# Minibinder mutations against Pediococcus acidilactici acetyl-CoA carboxylase

Target, acetyl-CoA carboxylase (possibly a single domain): MNADARVILQRIQRYFKKIPNTYYAINIVDDRFDDCYNFFFVVHKKNSRPHSIPLRRVTPYDLESLKEVVREVRKVYQLTIKYTGFTTEQIRWLQSPK

Starting binder: MSEEEEVEARGVKFLIKLFKRLLEEPGALKIGILNVKAMIKDYKENYPNSPTAKKFIKIFKELLKVLEELLEEEEKASQ

Predicted complex (target, then binder):
């Protein structure tokens, strides 16, 4: 298993309390300033502001490597994944089965 | 390259790219804020004993305050 995926899964387990009236997601942010992808865990309790908890800086900075990490995380958690700073075409490719 | 040199080069590159993007594309505040938060966490985790990293973390925290204030002003202006 990819080392970044392992860390991401361990950290999600800590934060994912499955509290009622709470929305959970993963937000992946394209960081062109540090040439990496930053994974955040989003927790949005009803009637509160959402917070984004940093999970892990992921490298290398290429979409194929990112897709593999996403695939490994999705094997364990069926959470919604959001992409910030990506083009529509990049998101479509990342979400494709192959 | 030493750890201190790596920390400095990485931090300077990050700040230059961030400021350039913010000057050219003012709608990038939210992405910038997220990536500054991630940078702080990464420096704390990977360079816990680096005096240079501690200086950059202080800089990033002050920058985060400014960016969050600017985002609040931007959101008020759009109401």
């Amino acid at each position: 298993m990819n080392a970044d995926a392992r860390v991401i899964l361990q950290r999600i387990q800590r934060y994912f309390k499955k509290i009622p009236n709470t929305y959970y997601a993963i937000n992946i942010v394209d960081d062109r300033f540090d040439d990496c992808y930053n994974f955040f865990f989003v927790v949005h309790k009803k009637n509160s502001r959402p917070h984004s908890i940093p999970l892990r800086r992921v490298t290398p900075y290429d979409l194929e490597s990112l897709k593999e990490v996403v695939r490994e995380v999705r094997k364990v958690y069926q959470l919604t994944i959001k992409y910030t700073g990506f083009t529509t075409e990049q998101i479509r490719w990342l979400q494709s089965p192959k | 390259m030493s750890e201190e040199e790596e920390v400095e080069a990485r931090g300077v590159k990050f700040l230059i790219k961030l400021f350039k993007r913010l000057l050219e594309e003012p709608g990038a505040l939210k992405i910038g804020i997220l990536n500054v938060k991630a940078m702080i966490k990464d420096y704390k985790e990977n360079y816990p004993n680096s005096p240079t990293a501690k200086k950059f973390i202080k800089i990033f925290k002050e920058l985060l305050k400014v960016l969050e204030e600017l985002l609040e002003e931007e959101e008020k202006a759009s109401q």

Every structure and effect described here came from computational prediction, and none was measured.

## The faces opposite target Phe33 and Asn38

The first design, p.Leu18Val in helix 1 of the binder, greatly weakened predicted binding compared with the starting sequence, which served as the current lead. Binder Leu18 had rested against Phe33, an aromatic residue in a target loop. With valine there, no reliable binding arrangement emerged. Valine is shorter and less comfortable in a helix, so it may have fallen short of the ring or unsettled the helix.

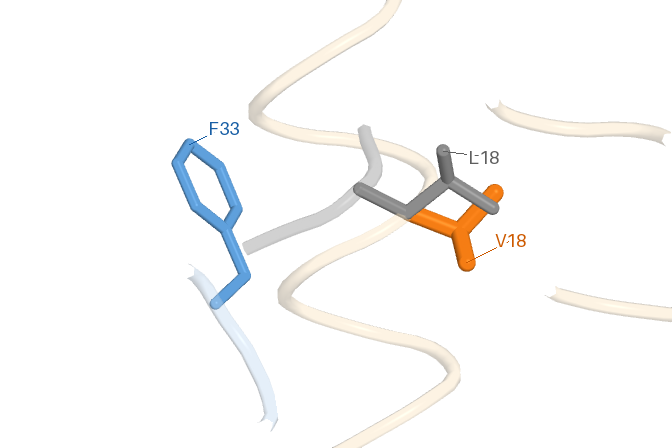
Binder p.Leu18Val beside target Phe33, with the old side chain in gray, the new one in orange and target residues in blue. Dashes in these pictures mark polar contacts in a single prediction; the text counts only contacts that most of the models share.

In helix 2, p.Ala38Gly was expected to weaken binding severely. Binder Ala38 had sat against Asn38 in a target strand, and the glycine design could not be placed with confidence. Glycine removes the methyl group that made this contact and adds backbone flexibility, and either could have been costly.

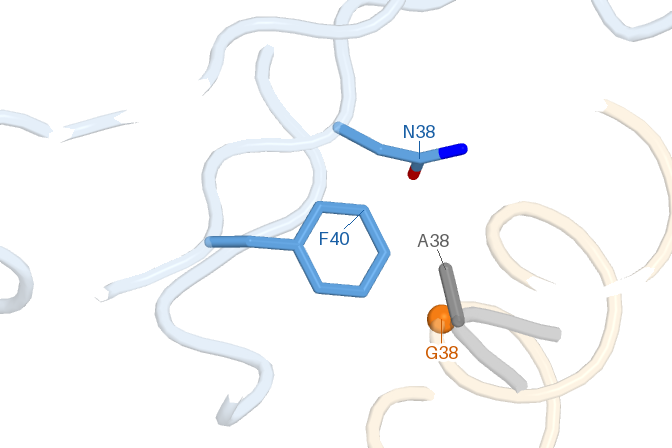
Binder p.Ala38Gly with target Asn38 and Phe40.

When placed in the current lead, p.Arg10Glu + p.Phe14Tyr + p.Asn35His shifted predicted binding very unfavorably. Binder Arg10 had formed a salt bridge with target Asp34, and binder Phe14 had leaned on target Phe33. Binder Asn35 had touched target Asp31 and hydrogen-bonded to target Asn38. No dependable complex remained. Putting glutamate opposite an aspartate was a plausible problem, but the three mutations could not be judged separately.

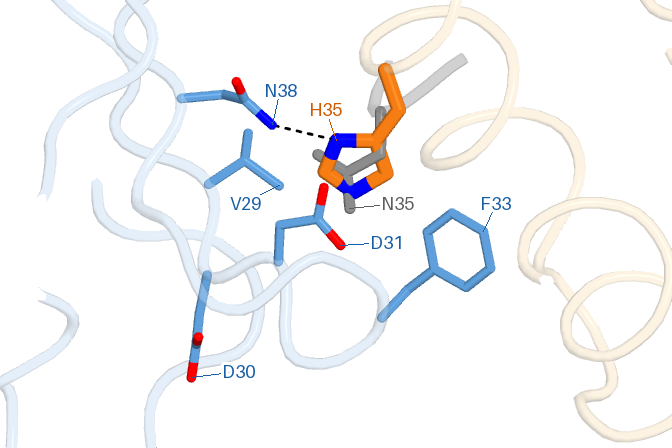
The p.Asn35His mutation with target Val29, Asp30, Asp31, Phe33 and Asn38.

Following p.Leu34Phe, the target was predicted to be bound far worse than by the current lead. Leu34, on binder helix 2, had nestled against target Val29 and Phe40, and the new design's position was uncertain. Phenylalanine is also hydrophobic, so its larger, rigid ring probably just suited the space poorly.

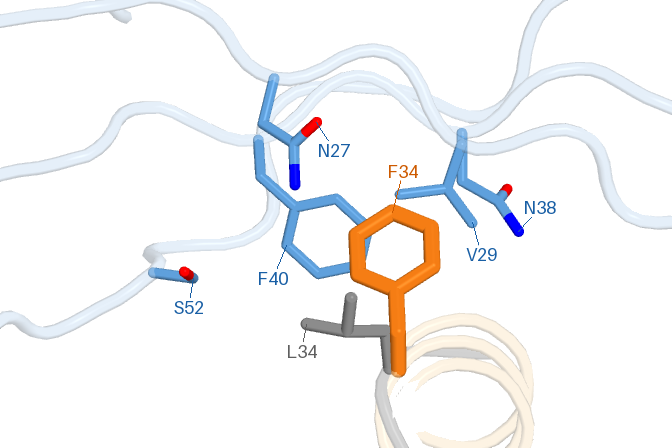
Binder p.Leu34Phe laid onto the earlier design's pose, near target Val29, Asn38 and Phe40.

Under the p.Phe14Met variant, the modelled interaction was strongly disfavored. Binder Phe14 had met target Phe33 ring to ring, whereas methionine gave no trustworthy pose. A flexible hydrophobic chain apparently could not stand in for the broad, flat ring.

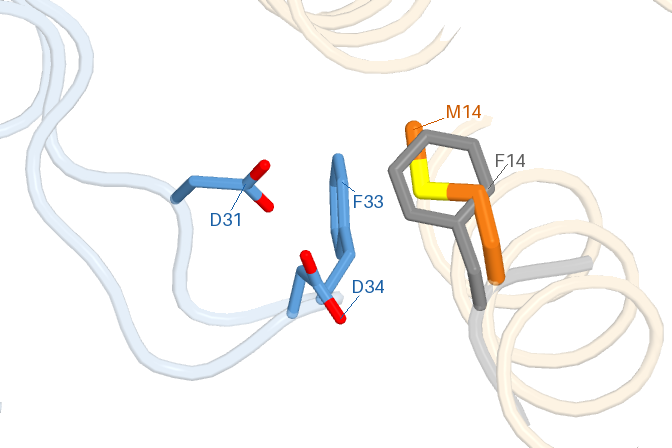
Binder p.Phe14Met with target Asp31, Phe33 and Asp34.

The combination p.Ser2Thr + p.Leu18Val + p.Lys37Met weakened predicted binding. Binder Ser2, in a loop, had no consistent target contact, Leu18 had lain against target Phe33, and Lys37 had only grazed target Pro54. The resulting pose was uncertain. Valine at position 18 was the obvious suspect, given its effect alone, although the contacts did not explain why this design fell less far.

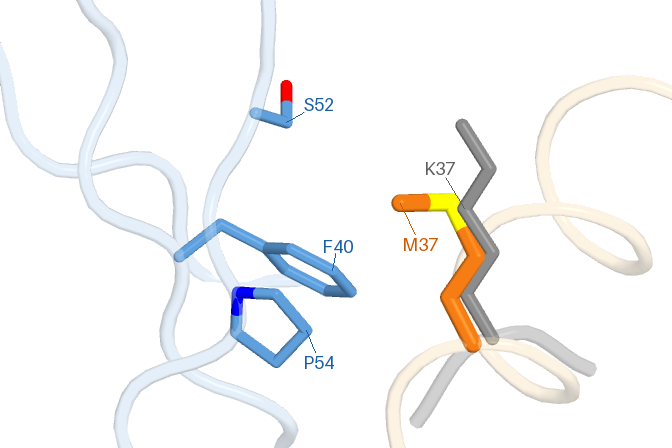
The p.Lys37Met mutation with target Phe40, Ser52 and Pro54.

Next, p.Phe14Ile + p.Ala38Asn + p.Glu45Gln was expected to weaken binding greatly. It removed the binder ring facing target Phe33, enlarged the residue against target Asn38, and neutralized the glutamate that had paired with target Arg11. No convincing complex was found, and any of these changes could have contributed.

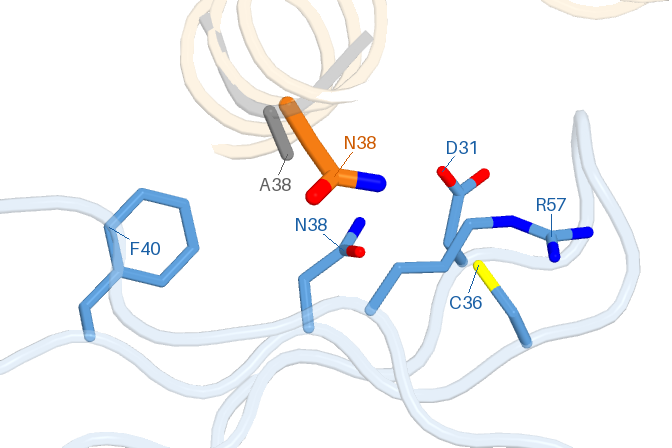
Binder p.Ala38Asn laid onto the earlier design's pose, near target Asp31, Asn38, Phe40 and Arg57.

Introduced into the current lead, p.Lys13Arg + p.Ile31Val + p.Asn35Thr shifted computed binding sharply for the worse. Binder Lys13 had paired with target Asp35, Ile31 had touched target Val29, and Asn35 had hydrogen-bonded to target Asn38. This design also lacked a reliable pose. Arginine keeps the charge and valine stays hydrophobic, while threonine loses the amide and some reach. That made position 35 a reasonable, though unproven, suspect. The starting sequence remained the current lead.

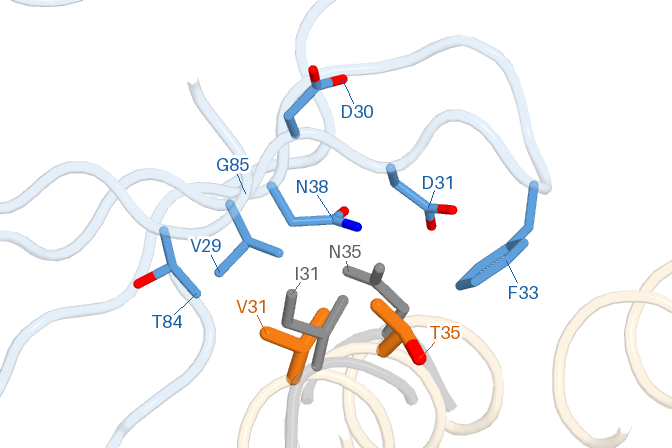
Binder p.Asn35Thr and p.Ile31Val with target Val29, Asp30, Asp31, Asn38 and Thr84.

## Helix 2 and the region around target Arg11, Pro54 and Arg57

With p.Leu23Ala + p.Lys30Glu + p.Lys41Phe, the target was predicted to be bound far better than by the current lead. Binder positions 23 and 30 made no steady target contact before or after. Binder Lys41 had touched target Pro54 but held its positive charge close to target Arg11. Phe41 lay against both residues without that repulsion.

Elsewhere, binder Asn35 gained a hydrogen bond to the backbone of target Asp30, and binder Glu45 gained a salt bridge with target Arg56. The ring offered the most direct explanation, since aromatics sit well against proline and arginine, but the other two mutations may have helped. All three were carried forward in the new current lead.

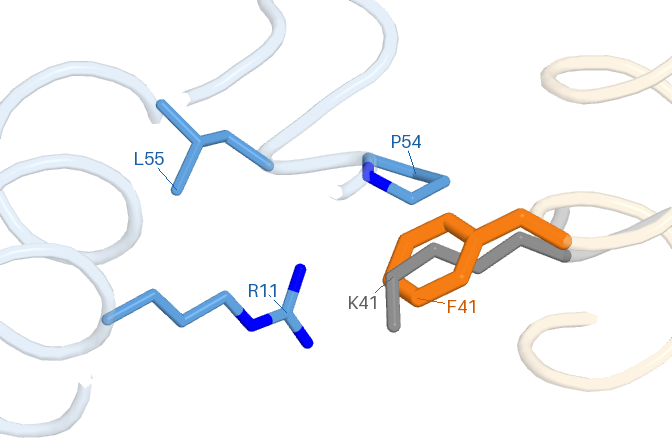
Binder p.Lys41Phe with target Arg11, Pro54 and Leu55.

Under p.Asp42Tyr, the predicted interaction was heavily disfavored. Tyrosine still touched target Arg57, as binder Asp42 had, and binder Glu25 gained a salt bridge with target Arg32. However, binder Arg10 lost its close packing with target Asp34 and Arg57, and binder Asn35 lost its bond to the target backbone. The bulky ring may have nudged the binder out of position while removing a negative charge that suited the target's arginine.

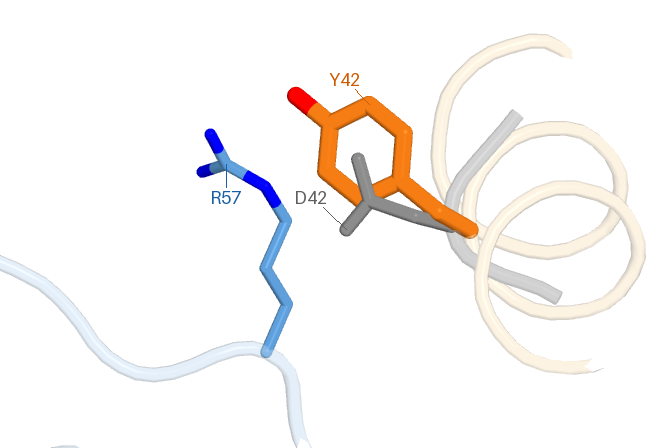
Binder p.Asp42Tyr with target Arg57.

The binder mutation p.Phe41Leu greatly weakened modelled binding. Leucine touched target Pro54 and Leu55 but gave up the ring's contact with target Arg11. Binder Arg10 again lost its packing, and binder Asn35 its backbone hydrogen bond. Leucine is uncharged too, so avoiding repulsion was apparently not enough, and the ring's size or flat face seemed to matter.

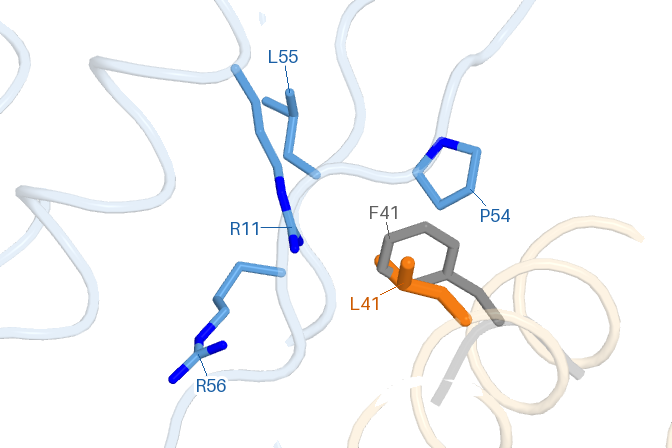
Binder p.Phe41Leu with target Arg11, Pro54, Leu55 and Arg56.

The set p.Arg10Asp + p.Ile31Pro + p.Ala38Arg was expected to impair binding severely. In the current lead, binder Arg10 paired with target Asp34, Ile31 touched target Thr84, and Ala38 sat against target Asn38. No credible pose survived. A charge reversal, a proline in a helix and a long side chain in place of a small one were each possible causes.

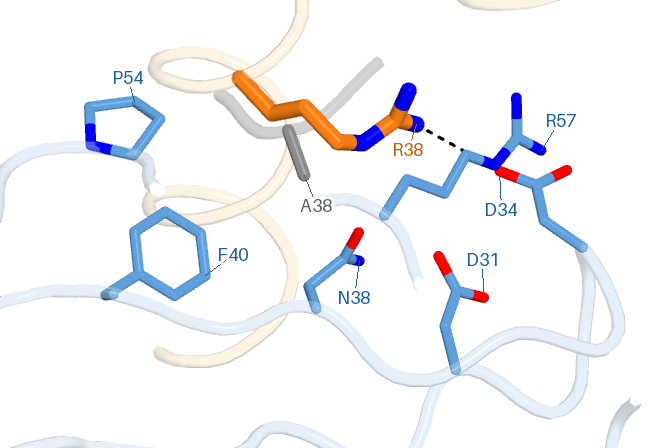
The p.Ala38Arg mutation with target Asp31, Asp34, Asn38, Phe40, Pro54 and Arg57.

When placed in the current lead, p.Asp42Phe moved predicted binding far in the unfavorable direction. Like tyrosine, phenylalanine kept the contact with target Arg57, and binder Glu25 paired with target Arg32. Binder Arg10 no longer lay against target Arg57, Asn35 lost its bond to target Asp30, and Met39 left target Asp34. Since both rings fared badly, bulk or lost charge was a likelier cause than tyrosine's hydroxyl.

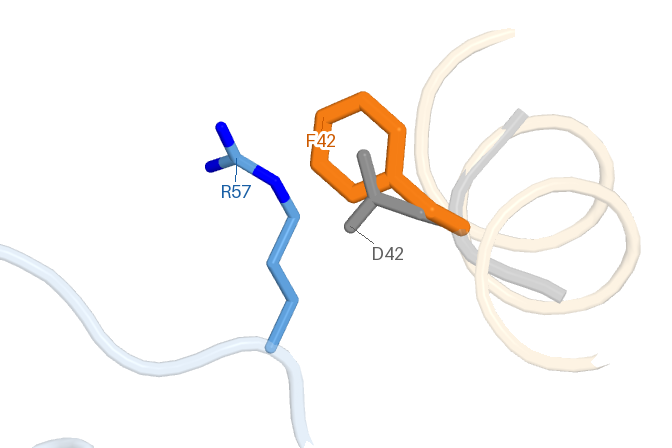
Binder p.Asp42Phe with target Arg57.

## The target's Val29 strand and Phe33 loop

After p.Leu18Arg, the target was predicted to be held far more weakly than by the current lead. Arginine kept leucine's contact with target Phe33 and added a salt bridge with target Asp31. Binder Glu25 also paired with target Arg32, and binder Ala38 reached target Phe40. These gains did not explain the outcome, though partly burying a charge may have been costly. Together with the valine result, this suggested a need for both leucine's shape and its nonpolar character.

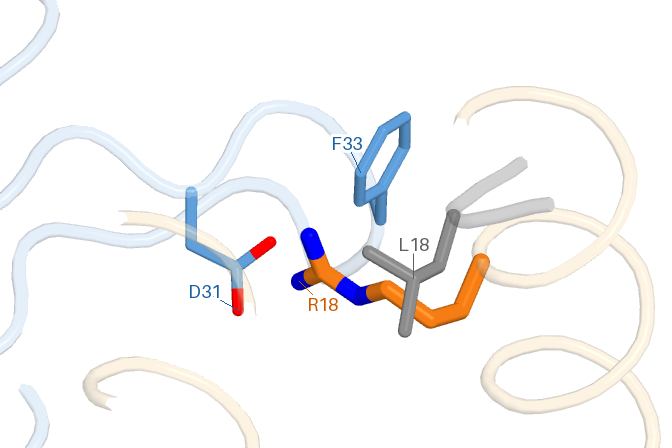
Binder p.Leu18Arg with target Asp31 and Phe33.

Under the p.Leu34Ile variant, the computed interaction was strongly disfavored. Binder Leu34 had fitted against target Val29 and Phe40, but its isomer gave no dependable arrangement. Isoleucine has the same volume and branches nearer the backbone. Taken with the phenylalanine design, this pointed to a site sensitive to exact shape.

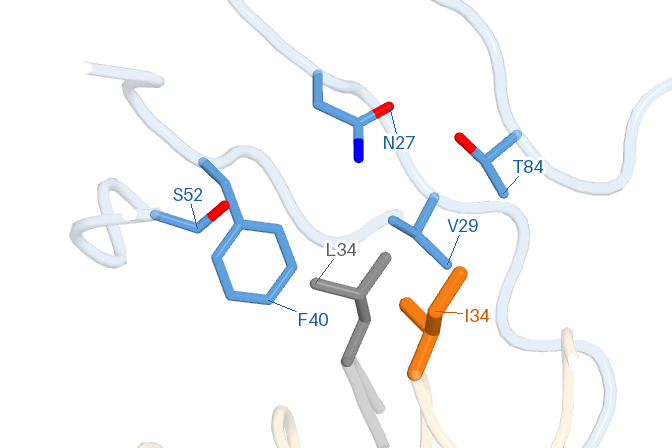
Binder p.Leu34Ile with target Asn27, Val29, Phe40, Ser52 and Thr84.

The charge-preserving p.Arg10Lys weakened predicted binding. Binder Arg10 had lain against target Asp34 and Arg57 and formed a salt bridge with the aspartate. Lysine retained only the unfavorable closeness to the target arginine.

The interface also rearranged. Binder Lys20 reached target Phe33, and binder Arg21 bonded to target Asp31 and the Asp30 backbone. Meanwhile, binder Phe14 and Leu18 lost target Phe33, and Asn35 lost its backbone bond. Arginine's flat, multidentate head probably anchored this end in a way that charge alone could not.

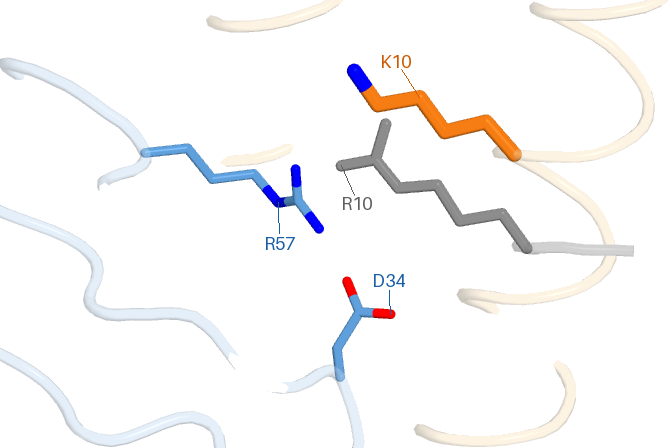
Binder p.Arg10Lys with target Asp34 and Arg57.

## Helix 3 and the edges of the interface

In helix 3, p.Leu71Lys was expected to improve binding. Neither leucine nor lysine made steady contact with the target, so the contacts did not account for the gain. An indirect effect on the binder's fold or overall charge was possible. This design became the current lead.

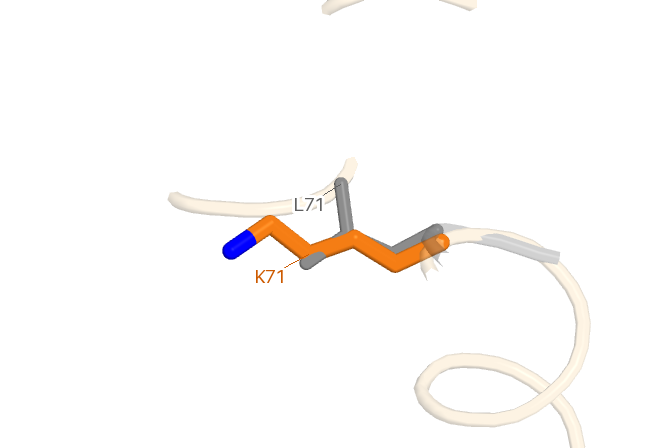
Binder p.Leu71Lys, with no target residue close enough to be drawn.

Added to the current lead, p.Lys17Arg shifted predicted binding favorably. Lys17, in binder helix 1, had by then only been resting against target Phe33. Arginine kept that contact, hydrogen-bonded to the backbone of target Arg32, and formed a salt bridge with target Asp35, a pairing lysine had made in the starting design. Its extra reach and hydrogen-bond donors probably let it engage these partners together. The mutation was carried forward.

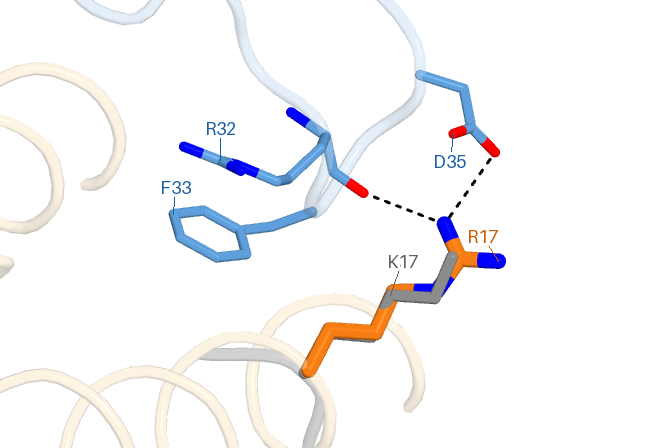
Binder p.Lys17Arg with target Arg32, Phe33 and Asp35.

Following p.Ile31Val, the target was predicted to be bound about as well as by the current lead. Binder Ile31 now only brushed target Val29, Asp30, Thr84 and Gly85. Valine did likewise and also skimmed target Phe33, so the missing carbon seemed to matter little. This hinted that valine had not been the main problem in its earlier triple mutant, although the background had changed. Isoleucine was kept.

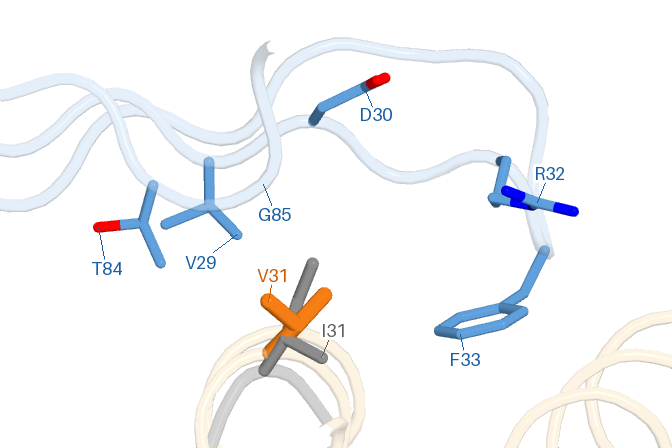
Binder p.Ile31Val with target Val29, Asp30, Arg32, Phe33, Thr84 and Gly85.

## The interface as a whole

The best design carried p.Lys17Arg + p.Leu23Ala + p.Lys30Glu + p.Lys41Phe + p.Leu71Lys. It had a confidently modelled interface and far better predicted binding than the start.

Its sequence: MSEEEEVEARGVKFLIRLFKRLAEEPGALEIGILNVKAMIFDYKENYPNSPTAKKFIKIFKELLKVLEELKEEEEKASQ

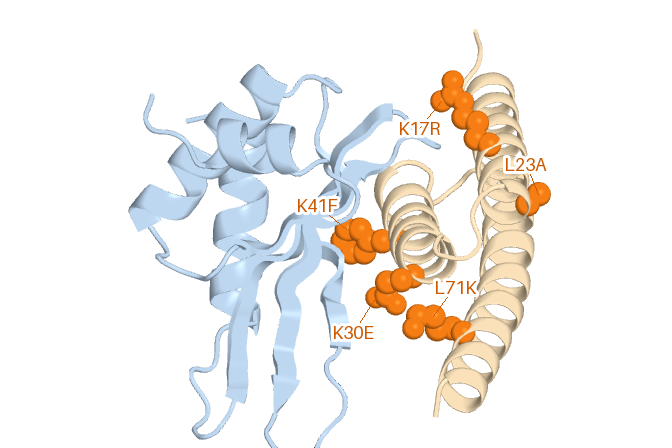
The final complex, with the target in pale blue, the binder in pale orange and the side chains that differ from the start as orange spheres.

On binder helix 1, the predictions favored surrounding target Phe33 with an aromatic ring at position 14 and leucine at 18, with Arg21 alongside. They preferred arginine to lysine at 10 and 17, opposite target Asp34 and Asp35. Binder Lys13 also paired with target Asp35 but was never tested alone.

On binder helix 2, they favored leucine at 34 against target Val29 and Phe40, alanine at 38 against target Asn38, and phenylalanine at 41 across target Arg11, Pro54 and Leu55. Aspartate at 42 suited target Arg57. Asn35 supplied hydrogen bonds and Glu45 paired with target Arg11 and Arg56, though both were only changed in combinations. Position 31 accepted either isoleucine or valine.

The predictions argued against beta-branched residues at binder positions 18 and 34, a charge at 18, glycine at 38, rings at 34 or 42, and giving up the rings at 14 or 41. Overall, they favored closely fitted hydrophobic side chains, with arginines facing the target's acidic loop and acidic residues facing its arginines.